Student: What is the target?

Tutor: It is NusB, a bacterial transcription antitermination protein. The site is a patch of helices and adjoining loop, where nonpolar side chains lie among charged ones.

Student: The binder is a nanobody of 124 residues, and these are the sequences.

Target: MRWSSREPAVTATRRRSGRRHRGRELALRVLFELEGSAKDPEKTLLYQADDMGAAADVLAFARSLVWGTLRQLDTIEASISAASVHWRLEEIGKVERAVLRLGGYELLFEPSVPAAVVIDESVELAKAYAGGEAAGYVNGVLGHIAEQQRVGRAAQ

Starting nanobody: QVQLVESGGGLVQAGDSLRLACAASGITFSLYAMGWFRQAPGKEREYIARILRDGTTTYYADSVKGRYTISRDNAKNTAYLQMNSLKPEDTANYYCAAALFVSDGDRAEDYSYWGQGTQVTVSS

Here is the predicted structure of the unmutated complex.
Amino acid sequence: MRWSSREPAVTATRRRSGRRHRGRELALRVLFELEGSAKDPEKTLLYQADDMGAAADVLAFARSLVWGTLRQLDTIEASISAASVHWRLEEIGKVERAVLRLGGYELLFEPSVPAAVVIDESVELAKAYAGGEAAGYVNGVLGHIAEQQRVGRAAQ
Amino acid sequence: QVQLVESGGGLVQAGDSLRLACAASGITFSLYAMGWFRQAPGKEREYIARILRDGTTTYYADSVKGRYTISRDNAKNTAYLQMNSLKPEDTANYYCAAALFVSDGDRAEDYSYWGQGTQVTVSS
């Protein structure tokens, strides 16, 4: 067995980080498309992955995010609504809803991912797809959810 | 192929009860919020009730609150509407619907899949 051609761990780590961002972007596209449509989640995931040329690991990560978000959606939306006292969910733009659902999932159900990473990625997605006002709103709502999670875990 | 199939409708007398069922296929039922709507002849479709994924959070239109109960059995891929104290004004075609996302959940446009409907007729 020879392992002489492998890249350094740093390079592999960088590639995974970039693929994690692409995975979140893919998940966002899927959640956005599913809202208000008669489309199957898995078929939509495969279509969007093909459309953006996503690699297998990007697709796998996005799949876990989409299915996790959908399974936990009632809890996620309750947390968003509690953190978003000025706006009903339907008054928020469609992009912002998708980003908040995705980021809310990771904050509530992916404790191994640092909250700062989730928030930074979510804000970048909101900015790219809906602009600076959306990014600021997403930052505020997810920041509140993250703070509530920190307080809740400290009390346990 | 997604199908929502309603059953349990029929002709009954005022004051009677009926139980409607909505059997789902072609979707992962546990991911969907379920709703019931009705449409009487010459009227717009009216929101009746909805139930979230875990079967514990329910909402009702004022017109049926206290008389109707929505429920679901995720193991059977079926949603139910128990209708008590029926009135002639409850006469309508009843539709079940499924949605992944329900903002306020009382808008028909939030629902992605619809059944063909089951007729409920309440005579005085």
């Amino acid at each position: 067995m020879r392992w002489s051609s492998r890249e350094p761990a740093v390079t592999a780590t960088r590639r995974r980080s970039g693929r994690r961002h692409r995975g979140r972007e893919l998940a966002l596209r899927v959640l956005f498309e599913l809202e208000g449509s008669a489309k199957d989640p898995e078929k939509t995931l495969l279509y969007q992955a093909d459309d953006m040329g996503a690699a297998a690991d990007v697709l796998a990560f996005a799949r876990s995010l989409v299915w996790g978000t959908l399974r936990q959606l009632d809890t996620i939306e309750a947390s968003i609504s509690a953190a978003s006292v000025h706006w009903r969910l339907e008054e928020i733009g469609k992009v912002e809803r998708a980003v908040l659902r995705l980021g809310g999932y990771e904050l509530l159900f992916e404790p191994s991912v640092p909250a700062a990473v989730v928030i930074d990625e979510s804000v970048e997605l909101a900015k790219a797809y809906a602009g600076g006002e959306a990014a600021g709103y997403v930052n505020g709502v997810l920041g509140h959810i993250a703070e509530q999670q920190r307080v809740g875990r400290a009390a346990q | 192929q997604v199908q929502l199939v309603e059953s349990g409708g029929g002709l009954v007398q005022a004051g009677d009860s009926l139980r409607l069922a909505c059997a789902a296929s072609g979707i992962t039922f546990s991911l969907y919020a379920m709703g019931w709507f009705r449409q009487a002849p010459g009227k717009e479709r009216e929101y009746i009730a909805r139930i979230l994924r875990d079967g514990t959070t329910t909402y009702y239109a004022d017109s049926v609150k206290g008389r109707y109960t929505i429920s679901r059995d995720n193991a059977k891929n079926t949603a139910y509407l128990q209708m008590n104290s029926l009135k002639p004004e409850d006469t309508a075609n009843y539709y079940c619907a499924a949605a992944l996302f329900v903002s306020d959940g009382d808008r028909a446009e939030d629902y992605s899949y619809w059944g063909q409907g089951t007729q409920v007729t309440v005579s005085s």

How should I read the comparisons?

Tutor: Every structure and outcome here is computed, and none rests on a binding measurement. Each candidate is compared with the reference, the best design so far. Numbering runs sequentially along each chain and follows no antibody scheme.

Student: What does Leu31Ile do in the nanobody's CDR1?

Tutor: It is predicted to improve binding greatly, and this candidate becomes the reference. Both side chains lie against target Trp67, Leu70 and Arg71, so the contacts alone don't explain the gain. Isoleucine branches closer to the backbone, and that shape may fit this surface better.

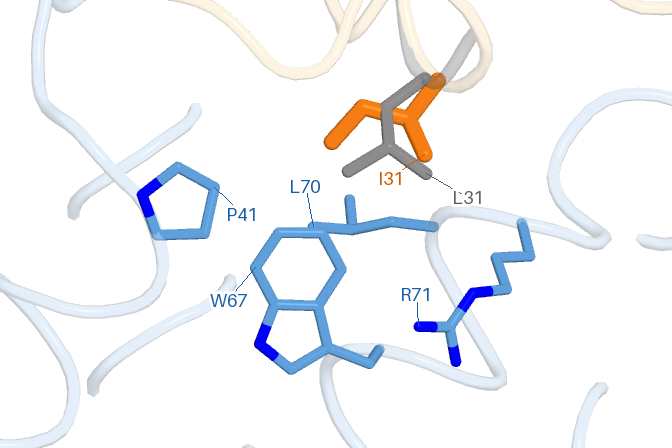
Leu31Ile beside target Pro41, Trp67, Leu70 and Arg71, with the old side chain gray, the new one orange and target residues blue. In every panel, a dashed line is a polar contact in that particular model; a bond that most other predictions lack is treated as absent in the text.

Student: With Ile31 in place, what about Ala33Lys, also in CDR1?

Tutor: Predicted affinity decreases, so Ala33 stays. Alanine has no steady contact with the target, whereas lysine forms a salt bridge with target Glu77. The ion pair may not repay the cost of confining a long side chain and stripping water from its charge.

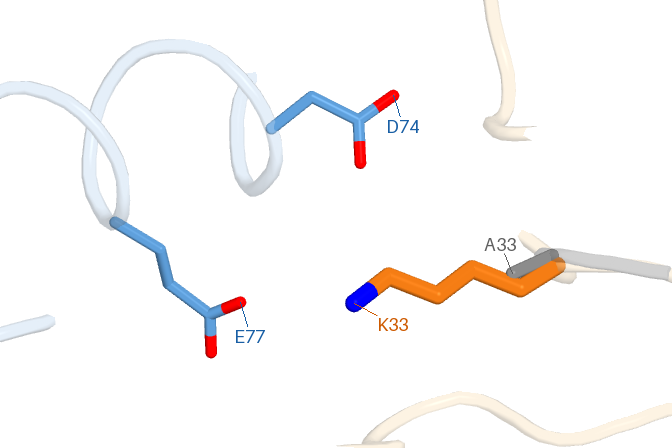
Ala33Lys with target Asp74 and Glu77.

Student: How does Arg53Tyr fare in CDR2?

Tutor: The calculation strongly disfavors it. Arg53 rests on target Leu73 and Asp74, and holds Asp74 through both a salt bridge and a backbone hydrogen bond. With tyrosine, no reliable binding arrangement emerges. Losing the positive charge is a plausible cause, though the ring's shape could also matter. Arginine is kept.

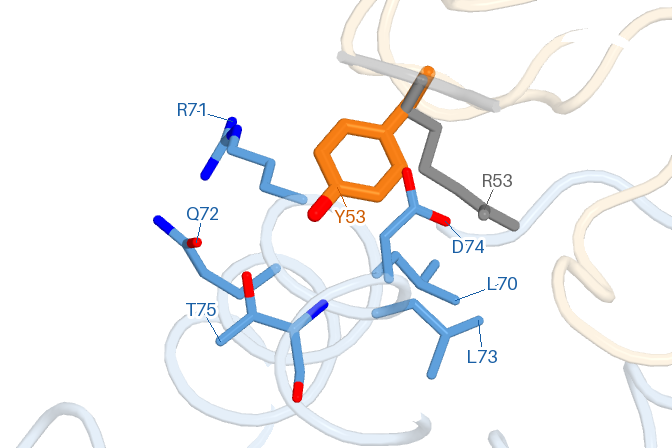
Arg53Tyr laid onto the earlier design's pose, with target Leu70, Arg71, Gln72, Leu73, Asp74 and Thr75.

Student: Back in CDR1, what happens with Tyr32Ile?

Tutor: This substitution is predicted to impair binding and is dropped. Tyr32 only grazes target Lys39 and Pro41, and isoleucine makes no lasting contact. Such a light touch hardly explains the outcome, so the ring might also support the nanobody's own loops.

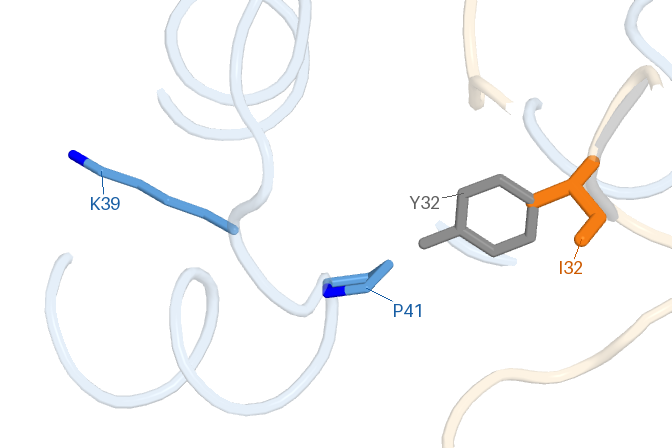
Tyr32Ile near target Lys39 and Pro41.

Student: And Leu100Gly in CDR3?

Tutor: Predicted affinity decreases sharply, so Leu100 remains. The leucine sits against target Leu34, while the glycine candidate cannot be placed on the target with confidence. Glycine removes the nonpolar side chain and allows the backbone more freedom, and either change could unsettle the loop.

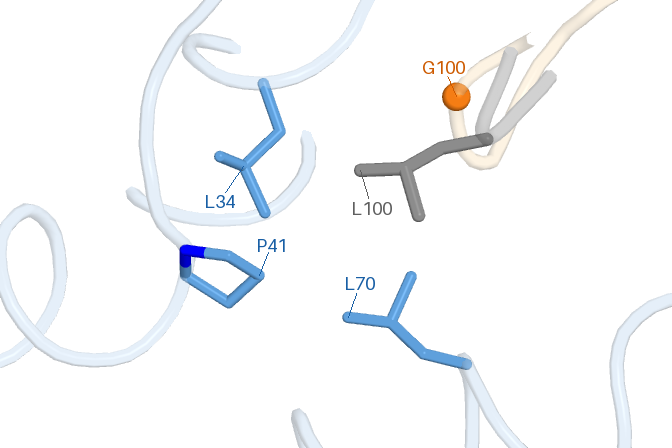
Leu100Gly superimposed on the earlier design's pose, with target Leu34, Pro41 and Leu70.

Student: What does the calculation make of Leu52Lys in CDR2?

Tutor: It is disfavored, and the reference stands. Leu52 lies against target Asp74, and lysine keeps that contact without forming a salt bridge. It may therefore bring a charge to the interface with too little in return.

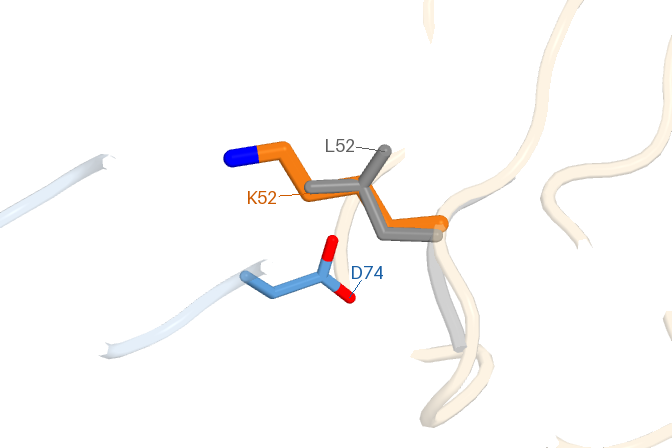
Leu52Lys next to target Asp74.

Student: What is the prediction for Ile31Phe?

Tutor: A large decrease in affinity, which leaves Ile31 in place. The isoleucine fits against target Trp67, Leu70 and Arg71, but phenylalanine yields no dependable model of the complex. Its ring is probably too bulky for the space, even though it is nonpolar.

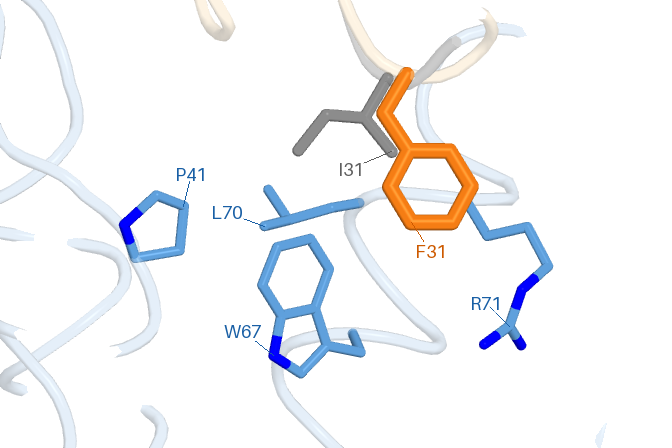
Ile31Phe with target Pro41, Trp67, Leu70 and Arg71.

Student: How about Leu100Val?

Tutor: Valine is predicted to impair binding and is not adopted. It gives up leucine's contact with target Leu34 and only brushes target Leu70 and Leu73. Together with the larger loss for glycine, this suggests that the position needs a nonpolar side chain long enough to reach Leu34.

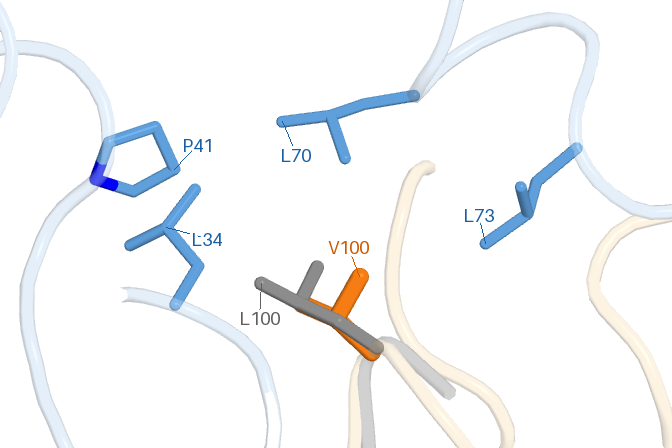
Leu100Val among target Leu34, Pro41, Leu70 and Leu73.

Student: Further along CDR3, what does Ser112Met do?

Tutor: Predicted affinity is essentially unchanged, and the reference keeps its serine. Ser112 hydrogen-bonds to the backbone of target Ser37 and touches target Ala38. Methionine spreads over target Gly36, Ser37 and Ala38, but that bond goes, as does one from nanobody Tyr113 to the Ala38 backbone. The wider contact seems to offset the lost bonds.

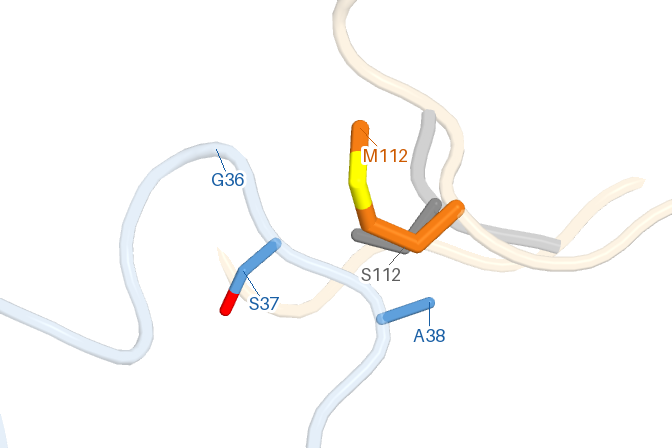
Ser112Met beside target Gly36, Ser37 and Ala38.

Student: What comes of Asp104Asn, in the same loop?

Tutor: Predicted affinity increases, and this candidate, which also carries Ile31, becomes the reference. Asp104 forms a salt bridge with target Arg88 but sits close to the like charge of target Glu90. Neutral asparagine gives up the bridge and settles against Glu90, while nanobody Ser103 gains a hydrogen bond to target Arg101. Relief from repulsion, together with the new bond, plausibly outweighs the lost ion pair.

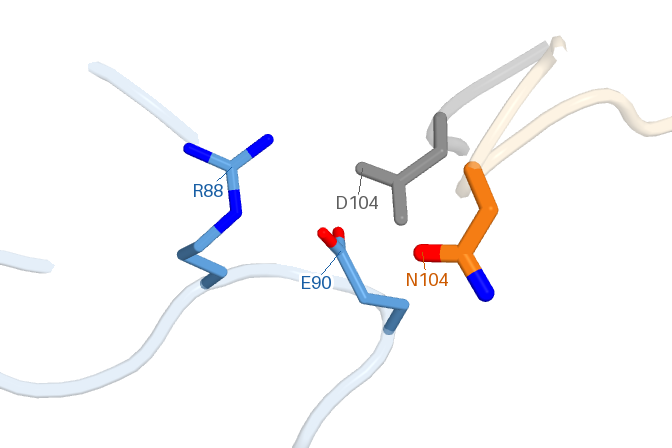
Asp104Asn with target Arg88 and Glu90.

Student: Against that reference, how does Thr28Ala do in CDR1?

Tutor: It is disfavored by the calculation, so Thr28 stays. Both residues touch target Trp67, and no partner is lost. The smaller alanine may simply cover less of the tryptophan's broad ring system.

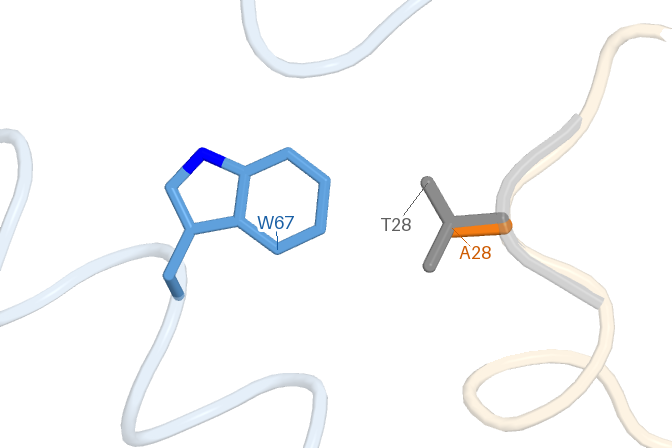
Thr28Ala against target Trp67.

Student: What about Phe101Leu in CDR3?

Tutor: Predicted affinity decreases, and the phenylalanine is retained. Nanobody Phe101 nestles among target Leu34, Glu35, Leu73 and Arg101. Leucine keeps those partners and adds target Leu31 and Leu70, while nanobody Ser103 picks up a contact with target Arg97 but loses its hydrogen bond to Arg101. A flat ring may fill this space better and help position the loop, so touching more residues need not mean a better fit.

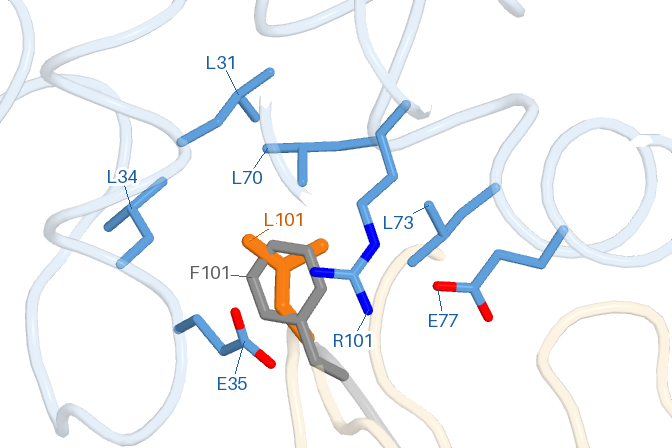
Phe101Leu among target Leu31, Leu34, Glu35, Leu70, Leu73, Glu77 and Arg101.

Student: Returning to CDR2, what does Leu52Asn give?

Tutor: Asparagine is predicted to impair binding, so it is set aside. It keeps leucine's contact with target Asp74 and adds a hydrogen bond to it, but the bond from nanobody Ser103 to target Arg101 disappears. As with lysine, a polar group seems a poor exchange for leucine's nonpolar surface.

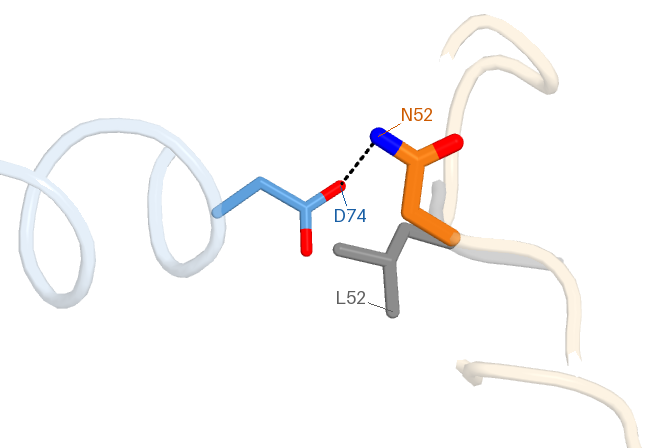
Leu52Asn beside target Asp74.

Student: How does Phe101Val compare with the reference?

Tutor: The calculation disfavors it, and the reference is unchanged. Valine keeps target Leu34, Glu35 and Arg101, loses target Leu73, and forms a backbone-to-backbone hydrogen bond with target Gly36.

The contacts around it shift too. Nanobody Leu100 meets target Pro41, and the backbones of nanobody Val102 and Ser103 bond to target Arg101 and Glu35, respectively. Meanwhile Ser103 loses its bond to Arg101, and nanobody Asn104 leaves target Glu90. The loop appears to resettle around the smaller side chain without making up for the missing ring.

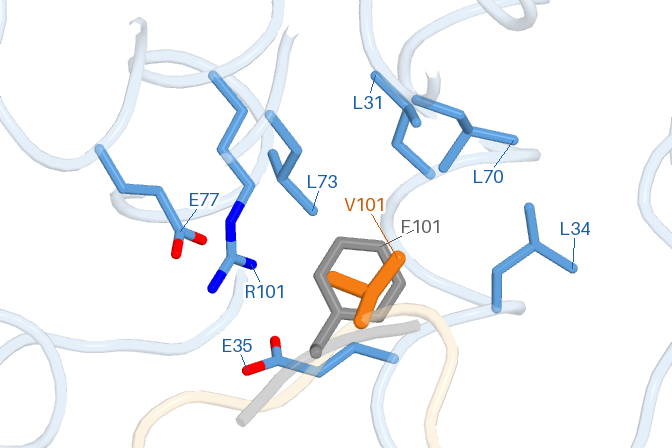
Phe101Val with target Leu31, Leu34, Glu35, Leu70, Leu73, Glu77 and Arg101.

Student: What happens with Ile31Thr?

Tutor: Predicted affinity decreases, so isoleucine is kept. Threonine still touches target Trp67 but no longer reaches target Leu70 or Arg71. It branches near the backbone as isoleucine does, yet is shorter and more polar, which suggests that branching alone is not enough.

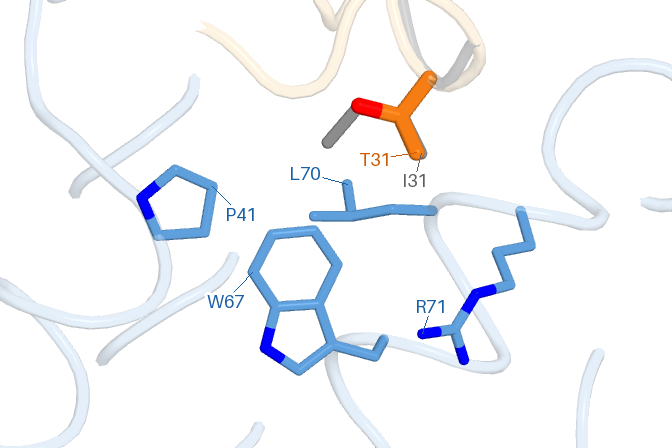
Ile31Thr near target Pro41, Trp67, Leu70 and Arg71.

Student: And Ile31Pro?

Tutor: Proline is predicted to impair binding severely and is not carried forward. Where isoleucine meets target Trp67, Leu70 and Arg71, this candidate has no trustworthy placement from which to read contacts. Proline restricts the backbone and lacks an amide hydrogen, so it may distort CDR1 as well as shorten its reach.

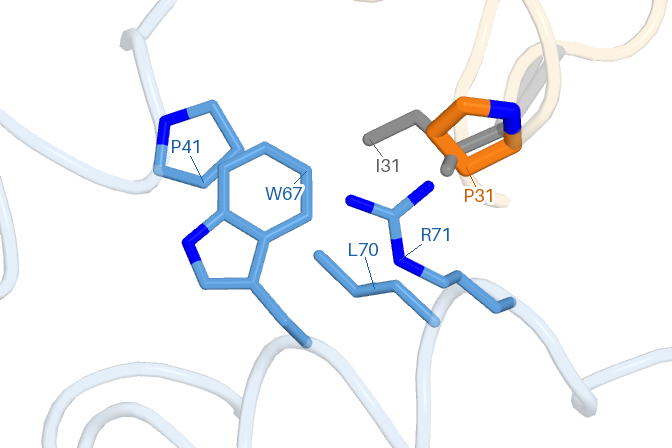
Ile31Pro alongside target Pro41, Trp67, Leu70 and Arg71.

Student: What is the outcome for Leu52Arg?

Tutor: There is a steep decrease in predicted affinity, and Leu52 stays. Arginine touches target Asp74, as leucine does, but forms no salt bridge, and nanobody Ser103 loses its hydrogen bond to target Arg101. With lysine and asparagine also disfavored, the position seems to prefer a nonpolar residue. Arginine's bulk and its charge beside nanobody Arg53 may add to the cost.

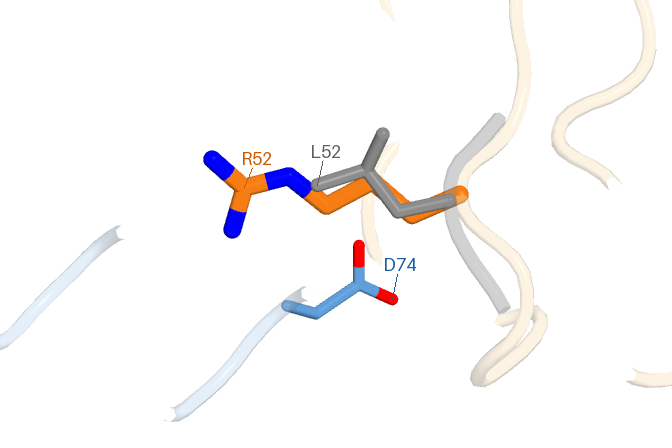
Leu52Arg next to target Asp74.

Student: What does Phe101Gln do?

Tutor: It is strongly disfavored by the calculation, so Phe101 remains. Glutamine hydrogen-bonds to the backbone of target Leu31 and touches target Glu35, Leu70 and Leu73. It loses the ring's contacts with target Leu34 and Arg101, and the bond from nanobody Ser103 to Arg101 goes as well. Since leucine and valine cost less, a polar amide seems especially ill suited to these leucine-rich surroundings.

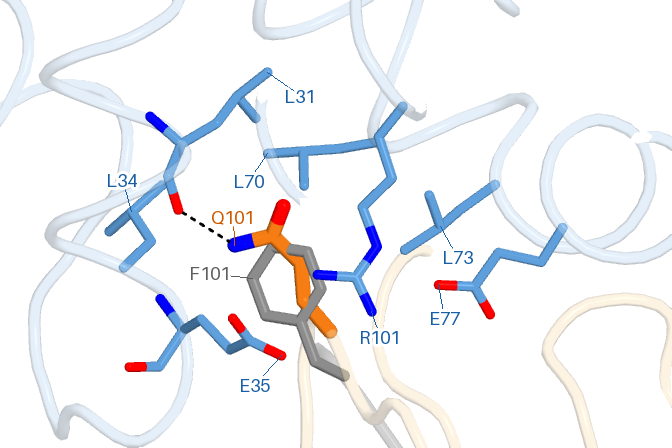
Phe101Gln surrounded by target Leu31, Leu34, Glu35, Leu70, Leu73, Glu77 and Arg101.

Student: Which design comes out best overall?

Tutor: The one carrying Leu31Ile/Asp104Asn. It is predicted to bind far better than the starting nanobody, and its interface is modelled with confidence.

Final nanobody: QVQLVESGGGLVQAGDSLRLACAASGITFSIYAMGWFRQAPGKEREYIARILRDGTTTYYADSVKGRYTISRDNAKNTAYLQMNSLKPEDTANYYCAAALFVSNGDRAEDYSYWGQGTQVTVSS

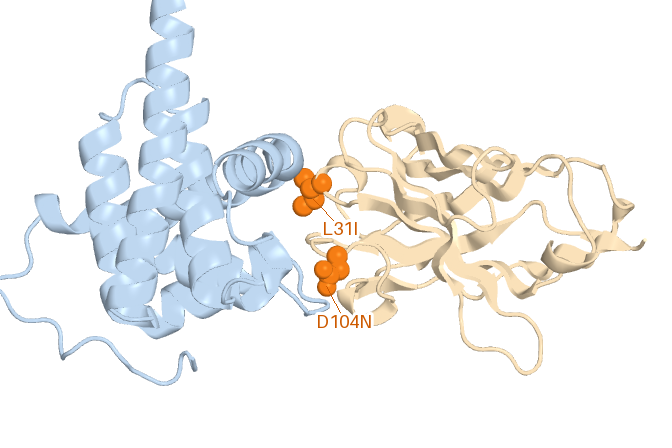
The whole final complex, with the target pale blue, the nanobody pale orange and the side chains that differ from the start as orange spheres.

Student: So what does this target want from a binder?

Tutor: The predictions favor well-fitted nonpolar side chains in CDR1 and CDR3. Nanobody position 31 does best with isoleucine against target Trp67, Leu70 and Arg71, with Thr28 also on the tryptophan and Tyr32 retained. Position 100 favors leucine, which reaches target Leu34, and position 101 favors phenylalanine among target Leu34, Glu35, Leu73 and Arg101.

The charge preferences are specific to each position. At target Asp74, the calculation favors arginine at nanobody position 53 and leucine at 52. Near target Glu90 it prefers neutral asparagine to aspartate at 104, with nanobody Ser103 bonding to target Arg101. Position 112 accepts serine or methionine about equally.

The predictions advise against phenylalanine, proline or threonine at nanobody position 31, smaller side chains at 28, 100 or 101, polar or positive ones at 52, tyrosine at 53 and lysine at 33. They favor preserving the nonpolar fit over adding a hydrogen bond or salt bridge at its expense.